Scientist: The target is a MaoC-like domain-containing protein from Planctomycetota, possibly just one domain of it. The site spans an early strand, a short helix with its following loop, and a strand near the C-terminus.

Target sequence: MITHAGGLAFEDLSVGDRWQSEPRTIEIRDIEQFAQLTGDHDRLHTDEEFASQGPFGKPVAHGMLGMSILAGLSSTAPLVQTAALIEVRNWSFCKPIFPGDTLRAVTEVVDLKSHGRRHGQVHWVRQLLNQKGEKVQEGTLVTLVMRGKPLSTRPVRTDSAHGDLMTRAVPAPVGPASIDSAPVCLDPVESATVELAHEKLTHEKFLLGGNSLPESVSIRSE

Starting minibinder: MIVTATVMPSRNGKYVNLQIYVRDDENEREMQVYPFKIDAENKTAEEVLEEIKKAIKEVLELQ

Backbone model:
């Protein structure tokens, strides 16, 4: 199976699908840029001296910056053919985010609904996690995602139903793992070494912790 | 070229979602994403890992 150039279509998604993003470290520059972009110059975020006397003792990222970072990280984990964001609900700002924190998104499909001929409605639960694995934000997004093939408006003919299903003989594989106790694997920086057949690649040693799979693997090419 | 990957099993454990990311020269905007859904039902973690390695090799060969 080769990649989807425009990302996954609605039909490629199943309830219970989960992804995690690559990490992103938040810097004071991100907070400054977000303040400038949005006009939210609250001194709690932008004034180190003022913030030192505040509830956190140092500048804290805007809650909305955290939500924006989560959306960005989720945009490629998974990459999908999103047509629109239509709803955000039940969003919680669980812990503060400070400069130096490394964030990662976890996204799960919790519901799928038909939405006209060209789209499906996808309900995502998304979590933003810090470097300690703590949930710093969580909530639900609802998006419209393009179908790979529009639904027919003529219910009488059935021969068009064969084309797309049959031609996608090798989409994502199906079937679960008996991978128990979570796929929490060793940190790709610390533990993973993958020997590749023949490239000038930096490889990392890949170690299995118990019966777990790694959460991420990094390979560099010089 | 930098190649990274993330893995995440489905809620019911029947499959593993693998995302392979390919970037040119670190921090470039030109990132490609290669999605894989790996059947994990009735497979050991080692068998799933071998399928992950195979997917990574296939992506590297496309470059």
């Amino acid at each position: 199976m080769i990649t989807h150039a425009g990302g996954l279509a609605f039909e490629d998604l199943s309830v219970g699908d989960r992804w995690q993003s690559e990490p992103r470290t938040i810097e004071i520059r991100d907070i400054e840029q977000f303040a400038q972009l949005t006009g939210d110059h609250d001194r709690l975020h932008t004034d180190e001296e003022f913030a030192s006397q505040g509830p956190f003792g140092k500048p804290v990222a805007h809650g909305m910056l955290g939500m924006s970072i989560l959306a960005g990280l989720s945009s490629t984990a998974p990459l999908v053919q999103t047509a629109a964001l239509i709803e955000v609900r039940n969003w919680s700002f669980c812990k503060p985010i400070f400069p130096g924190d490394t964030l990662r998104a976890v996204t799960e499909v919790v519901d799928l609904k038909s939405h006209g001929r060209r789209h499906g409605q996808v309900h995502w639960v998304r979590q933003l996690l810090n470097q300690k694995g703590e949930k710093v934000q969580e909530g639900t997004l609802v998006t419209l995602v393009m179908r790979g093939k529009p639904l027919s408006t003529r219910p009488v003919r059935t021969d068009s139903a064969h084309g797309d299903l049959m031609t996608r003989a090798v989409p994502a594989p199906v079937g679960p793992a008996s991978i128990d106790s979570a796929p929490v694997c060793l940190d790709p920086v610390e533990s993973a070494t993958v020997e590749l057949a023949h490239e000038k690649l930096t490889h990392e040693k890949f170690l299995l912790g118990g019966n777990s799979l790694p959460e991420s693997v990094s390979i560099r090419s010089e | 070229m930098i190649v990274t990957a993330t893995v995440m099993p489905s809620r019911n454990g029947k499959y593993v979602n693998l995302q392979i990311y390919v970037r040119d020269d670190e921090n470039e905007r030109e990132m490609q994403v290669y999605p894989f859904k790996i059947d994990a039902e009735n497979k050991t973690a080692e068998e799933v890992l071998e399928e992950i390695k195979k997917a990574i090799k296939e992506v590297l060969e496309l470059q």

How do they meet?

Colleague: All structures and binding effects here are computed, not measured. The binder's first strand makes backbone hydrogen bonds along target Gly16 to Gln20 and Glu215 to Ser221. Its second and third strands cover target Trp19 and Thr76 to Leu79.

Scientist: Each trial alters the binder's parent sequence, the best so far. What about Ser10 to Val, Tyr34 to Gln and Leu49 to Met?

Colleague: The set is computed to be strongly unfavorable, with no reliable pose. In the parent, loop residue Ser10 grazes target Gly16 and Arg18, Tyr34 has no lasting contact, and helical Leu49 rests on target Phe206. No single cause emerges.

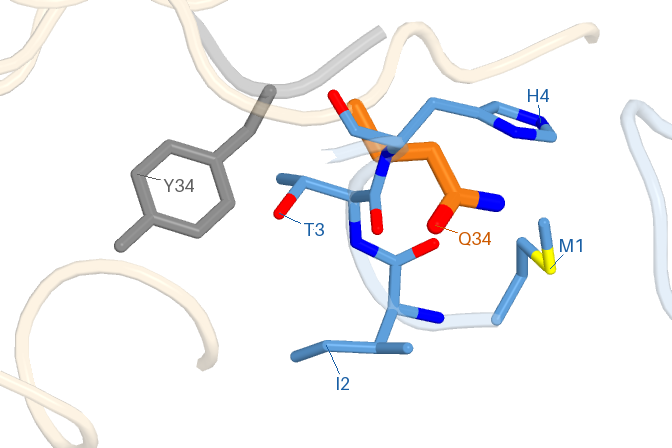
Tyr34 to Gln near target Met1 to His4, with old side chains gray, new ones orange and target residues blue. Each close-up shows one of several predicted models, with close polar atoms joined by dashes; some don't hold up in repeat predictions, and the text doesn't count them.

Scientist: And Pro9 to Thr with Ser10 to Leu?

Colleague: That too is computed to be highly unfavorable, leaving placement uncertain. Pro9's backbone bonds to target Arg18 in the parent, and replacing it and its neighbor may disturb the strand's end.

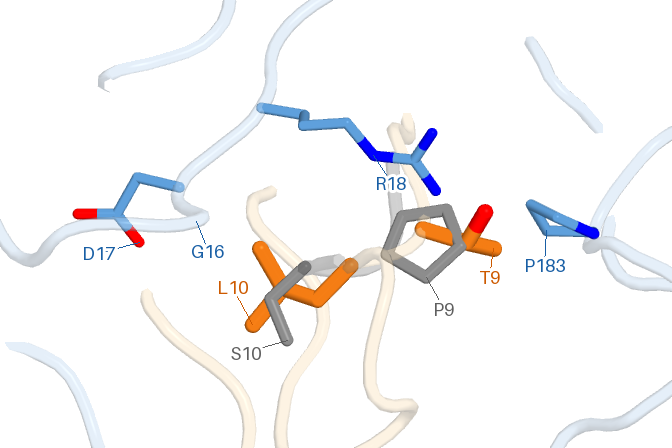
Pro9 to Thr and Ser10 to Leu beside target Gly16, Asp17 and Arg18.

Scientist: Arg23 to His and Ala40 to Trp?

Colleague: These are computed to be unfavorable. Second-strand Arg23 forms a salt bridge with target Glu22, which the shorter, mostly uncharged histidine only brushes. That may explain the cost, though the pose also moves. Loop position 40 finds no steady partner either way.

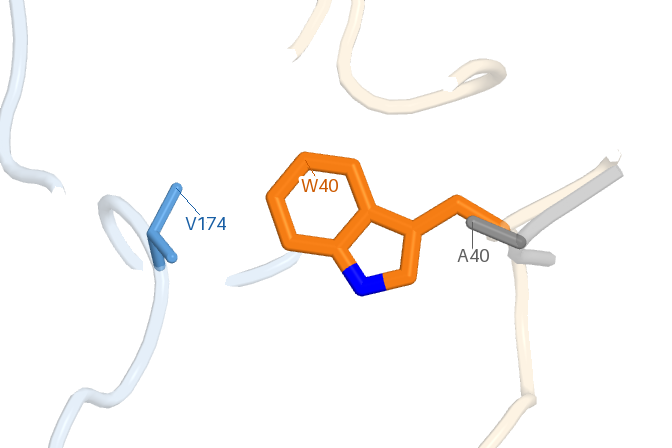
Ala40 to Trp near target Val174.

Scientist: How do Thr4 to Ile, Ala5 to Phe and Ile38 to Lys fare?

Colleague: The combination is computed to be unfavorable. Isoleucine lacks the hydroxyl for Thr4's hydrogen bond to target Glu22, a plausible cost. Phe5 keeps its backbone bond and adds packing on target Val217, but binder Thr6 loses its bond to target Gln20. Position 38 stays unengaged.

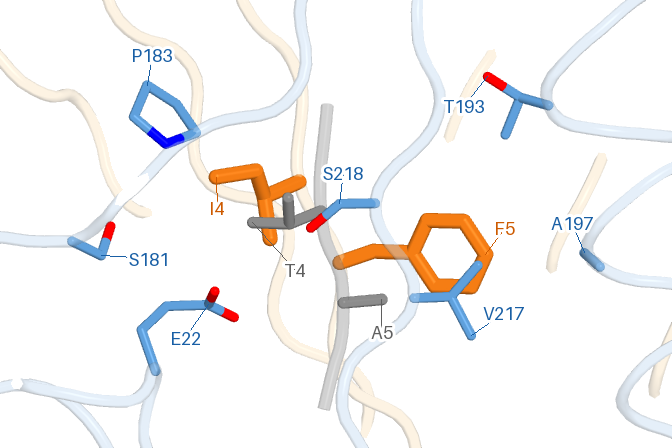
Thr4 to Ile and Ala5 to Phe near target Glu22, Val217 and Ser218.

Scientist: Ser10 to Pro, Pro35 to Glu and Glu41 to Pro?

Colleague: They are computed to be very unfavorable, and no dependable pose results. Third-strand Pro35 lies against target Leu8, a greasy partner for a charged glutamate. The new prolines could also strain their loops.

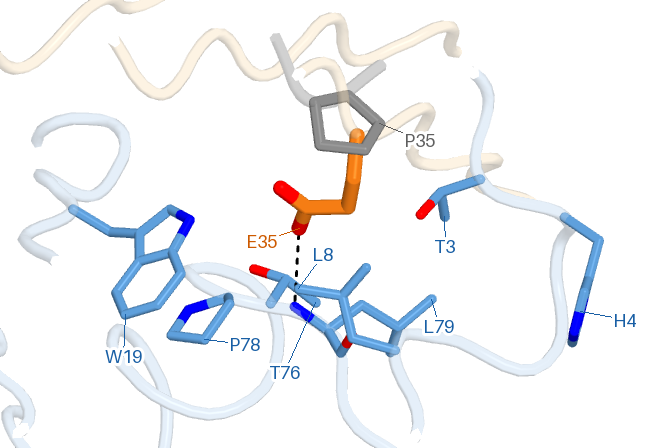
Pro35 to Glu near target Leu8, Trp19 and Leu79.

Scientist: What about Pro9 to Tyr with Ser10 to Thr?

Colleague: This pair is computed to be favorable and becomes the parent sequence. Tyr9 retains the backbone bond to target Arg18 and adds packing on target Leu213, which suits an aromatic ring. Thr10, like serine, touches only lightly. In the shifted pose, binder Met8 also reaches target Val106. Neither replacement can claim the gain alone.

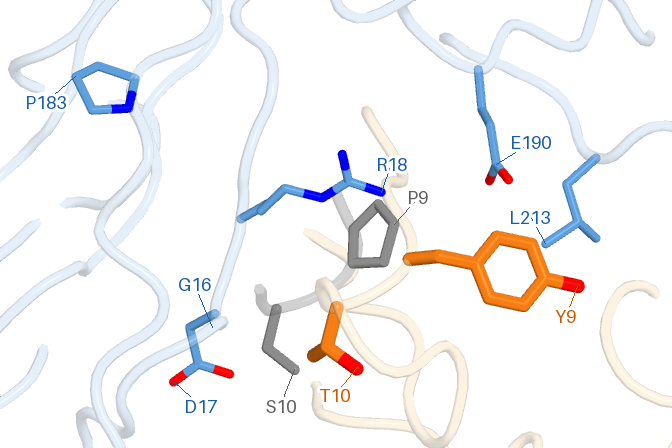
Pro9 to Tyr and Ser10 to Thr near target Asp17, Arg18 and Leu213.

Scientist: Val3 to Ser, Met8 to Lys and Glu46 to Leu?

Colleague: These are computed to be sharply unfavorable, without a trustworthy pose. Met8 nestles against target Arg18, Trp19, Gln20 and Val106, where lysine's charge may fit poorly. Serine could also loosen the strand where Val3 pairs with target Ile219. Glu46 only skims target Leu208.

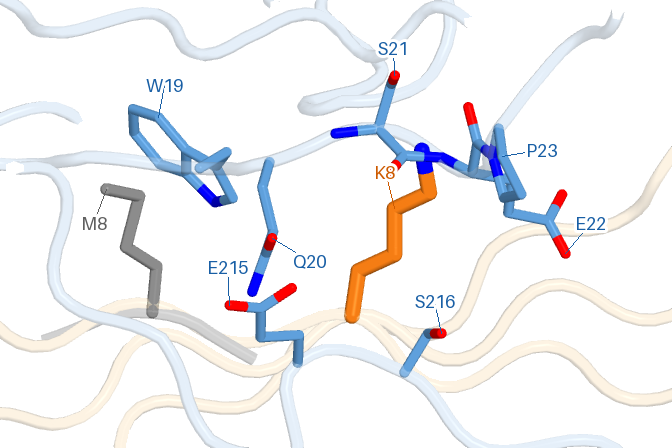
Met8 to Lys near target Trp19, Gln20 and Ser216.

Scientist: Val7 to Ala, Val48 to Ile and Leu60 to Ile?

Colleague: Together they are computed to be favorable, and all three enter the parent sequence. Ala7 keeps the backbone bond to target Gln20 and adds one to target Val217. The pairing slides by two residues, so binder Ala5 meets target Ile219 and binder Val3 meets target Ser221. In the helix, the larger Ile48 packs against target Leu213, which valine merely grazed, while position 60 loses its faint contacts. Both the small alanine and the fuller packing may contribute.

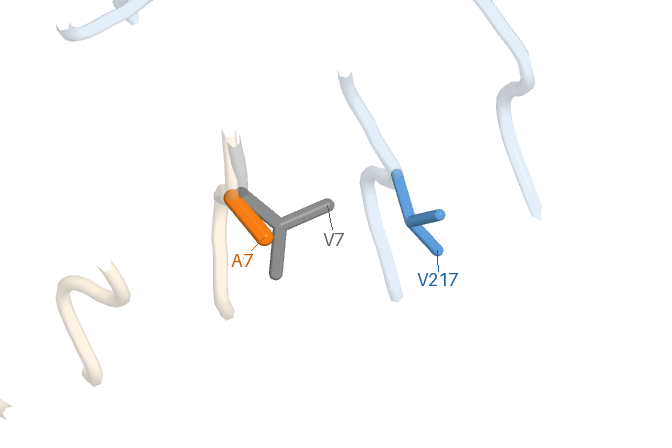
Val7 to Ala beside target Val217.

Scientist: Ala45 to Glu with Glu51 to Asp?

Colleague: That is computed to be strongly unfavorable. Helical Ala45 sits on target Leu213, whereas glutamate lies against target Ser212, perhaps because charge suits leucine poorly. The binder moves, losing hydrogen bonds from Thr4 and Thr6. Position 51 makes no steady contact.

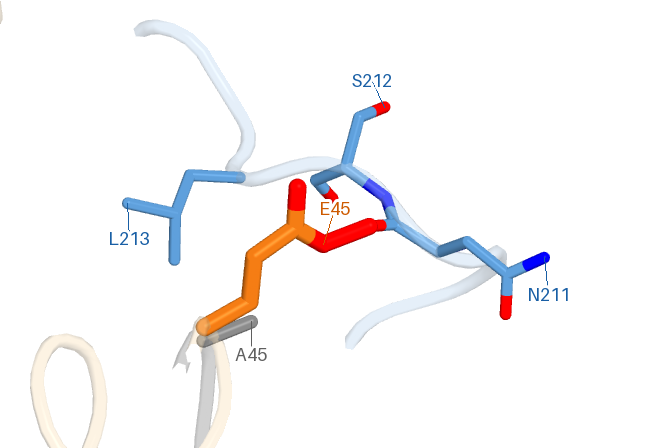
Ala45 to Glu near target Asn211, Ser212 and Leu213.

Scientist: And Gln19 to Thr, Arg29 to His and Ala45 to Glu?

Colleague: Again the result is computed to be highly unfavorable. Gln19 packs on target Trp19 and Pro78 and bonds to target Thr76's backbone, a reach threonine apparently lacks. Position 45 again leaves target Leu213, strengthening suspicion of glutamate there. Position 29 remains unengaged.

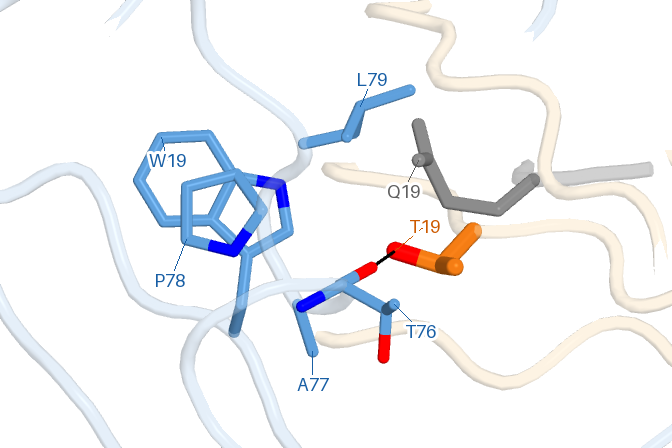
Gln19 to Thr near target Trp19, Thr76 and Pro78.

Scientist: Asn27 to Asp and Glu28 to Gln?

Colleague: They are computed to be neutral, so the parent stays. Neither loop position holds the target before or after, which probably explains the tolerance.

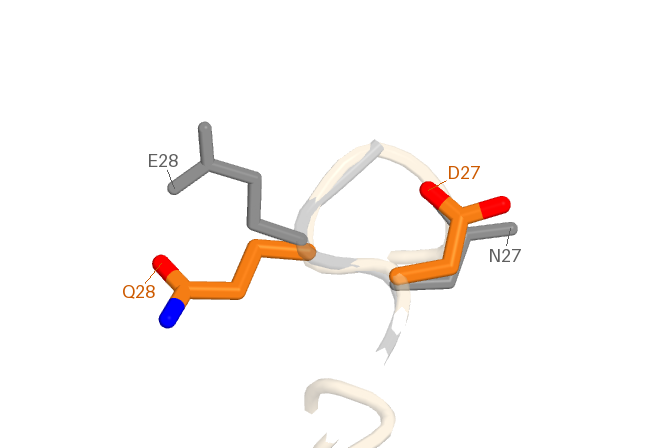
Asn27 to Asp and Glu28 to Gln, with no target residue close by.

Scientist: Glu28 to Gln with Ala55 to Lys?

Colleague: This is also computed to be neutral. Neither position engages the target. Binder Val3 and Ala5 lose their backbone pairing without evident cost, so that exact alignment may be dispensable.

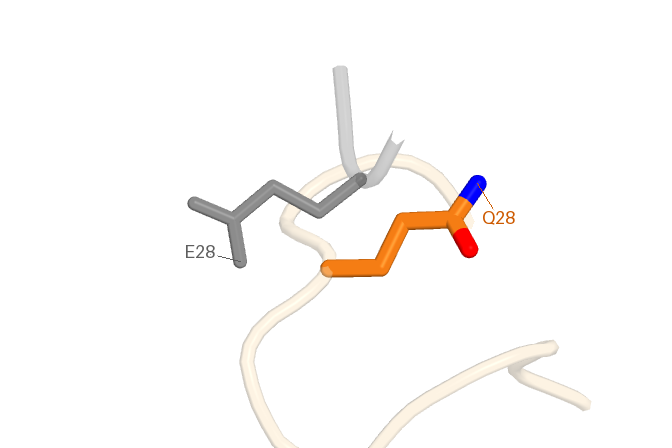
Glu28 to Gln, with no target residue in range.

Scientist: Ala7 to Val, Arg11 to Ile and Ala45 to Pro?

Colleague: The trio is computed to be severely unfavorable, with no credible pose. Isoleucine cannot reproduce Arg11's salt bridge to target Glu108, and proline may disturb the helix beside target Leu213. Valine was tolerated at position 7 earlier, so it seems a lesser suspect.

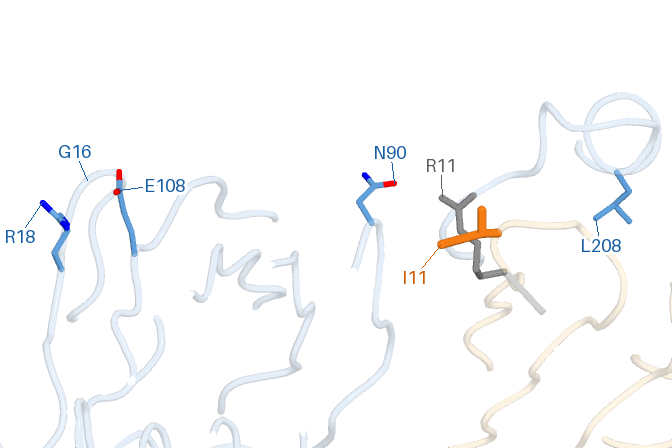
Arg11 to Ile near target Gly16, Arg18 and Glu108.

Scientist: Ile20 to Val and Lys54 to Glu?

Colleague: These are computed to be about neutral. Neither the strand position nor the helix position contacts the target steadily, which may be why even a charge reversal passes.

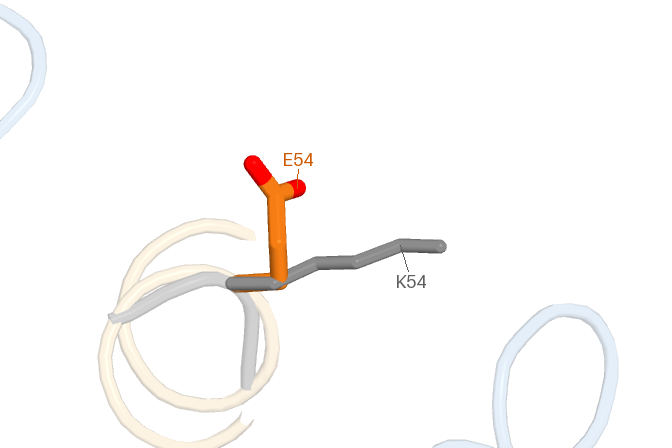
Lys54 to Glu, with no target residue nearby.

Scientist: What about Ile2 to Leu, Ala5 to Gly and Tyr9 to His?

Colleague: The net effect is computed to be neutral, leaving the parent unchanged. His9 keeps the backbone bond to target Arg18 but loses target Leu213 and Glu215. Gly5 gives up its bonds to target Ser218 and Ile219, and Leu2 loses a faint touch. The contacts don't explain why this costs so little.

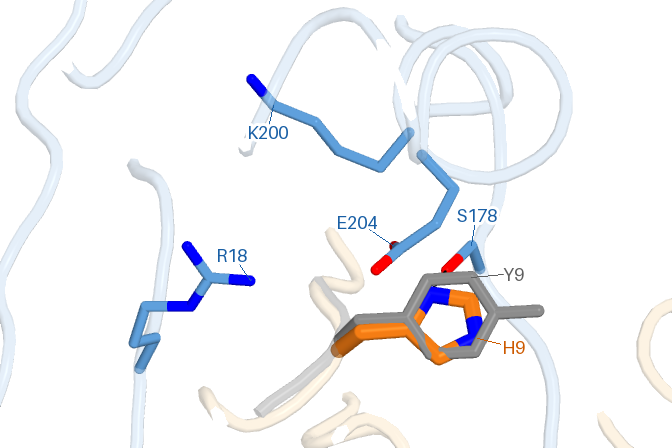
Tyr9 to His near target Arg18.

Scientist: Ala7 to Leu with Gly13 to Leu?

Colleague: That pair is computed to be unfavorable. Leu7 packs on target Leu213 to Glu215, but the strand slides back to its starting alignment, perhaps to accommodate the bulk. Leu13 gains no contact and could restrict a loop that glycine keeps flexible.

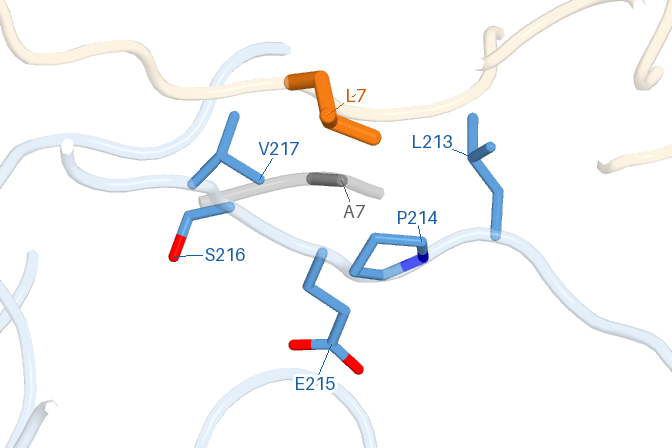
Ala7 to Leu beside target Leu213 to Val217.

Scientist: Thr6 to Asn, Ala7 to Val and Tyr9 to Pro?

Colleague: They are computed to be very unfavorable, and the pose becomes unreliable. Val7 and Pro9 both occur in the starting design, so suspicion falls on Asn6. It favors strands less than threonine, which bonds to target Gln20 and packs on target Glu22.

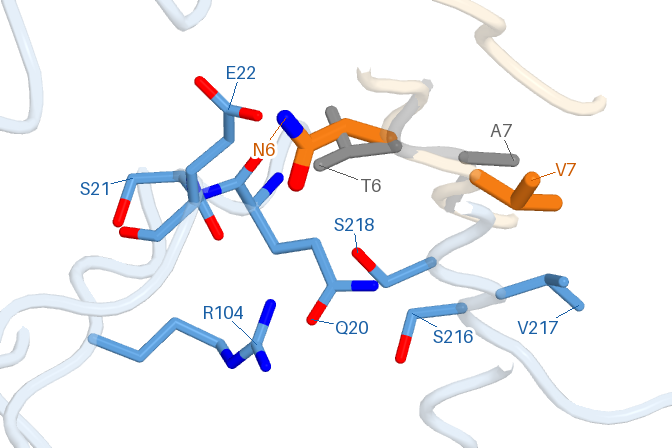
Thr6 to Asn and Ala7 to Val near target Gln20, Glu22 and Val217.

Scientist: Thr4 to Ala and Tyr34 to Ile?

Colleague: This pairing is computed to be strongly unfavorable. Ala4 still touches target Glu22 but cannot hydrogen-bond to it, and Ile34 just brushes target Thr3. Binder Arg23 loses its salt bridge, and binder Met31 leaves target Thr76. As with Ile4, the missing hydroxyl may matter, though neither trial isolates it.

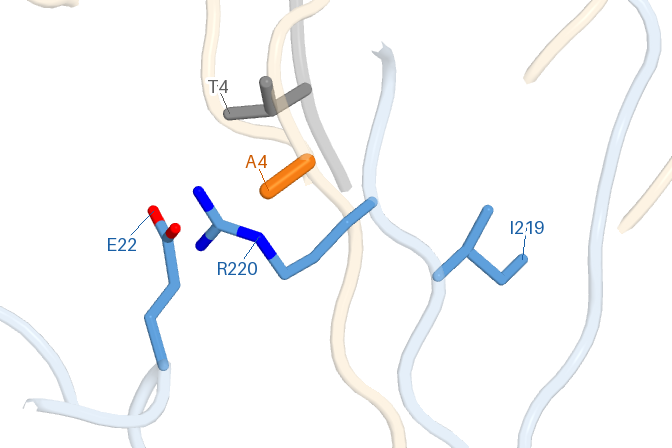
Thr4 to Ala near target Glu22, Ile219 and Arg220.

Scientist: Which design comes out best?

Colleague: The one carrying Val7 to Ala, Pro9 to Tyr, Ser10 to Thr, Val48 to Ile and Leu60 to Ile. It is predicted to improve on the start, with a confidently modelled interface.

Final sequence: MIVTATAMYTRNGKYVNLQIYVRDDENEREMQVYPFKIDAENKTAEEILEEIKKAIKEVIELQ

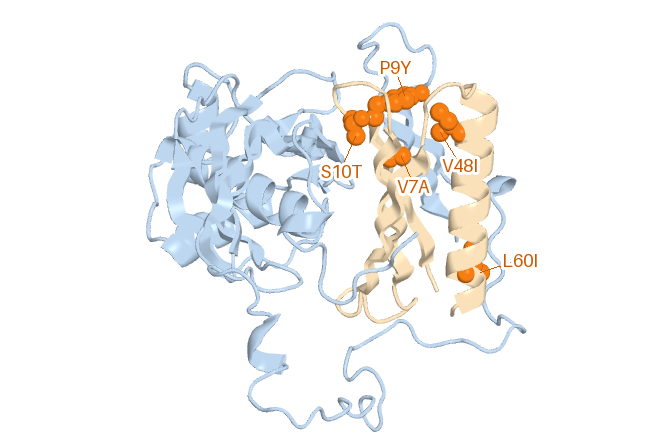
The final complex, with the target pale blue, the binder pale orange and replaced side chains as orange spheres.

Scientist: So what does this target want?

Colleague: The predictions favor a first strand bonded along both target strands, with threonines at binder positions 4 and 6 by target Glu22 and Gln20, a small residue at 7, and hydrophobic Met8 by target Trp19 and Val106. Binder Tyr9, Ala45 and Ile48 gather around target Leu213, though histidine at 9 appears tolerable. Long polar side chains supply further links: binder Arg11 to target Glu108, Arg23 to target Glu22, and Gln19 to target Thr76.

They argue against charge at binder positions 8, 35 and 45, bulk at 7, and shortening those polar links. Positions 27, 28, 54 and 55 look permissive. Since the replacements come in groups, each preference remains an inference.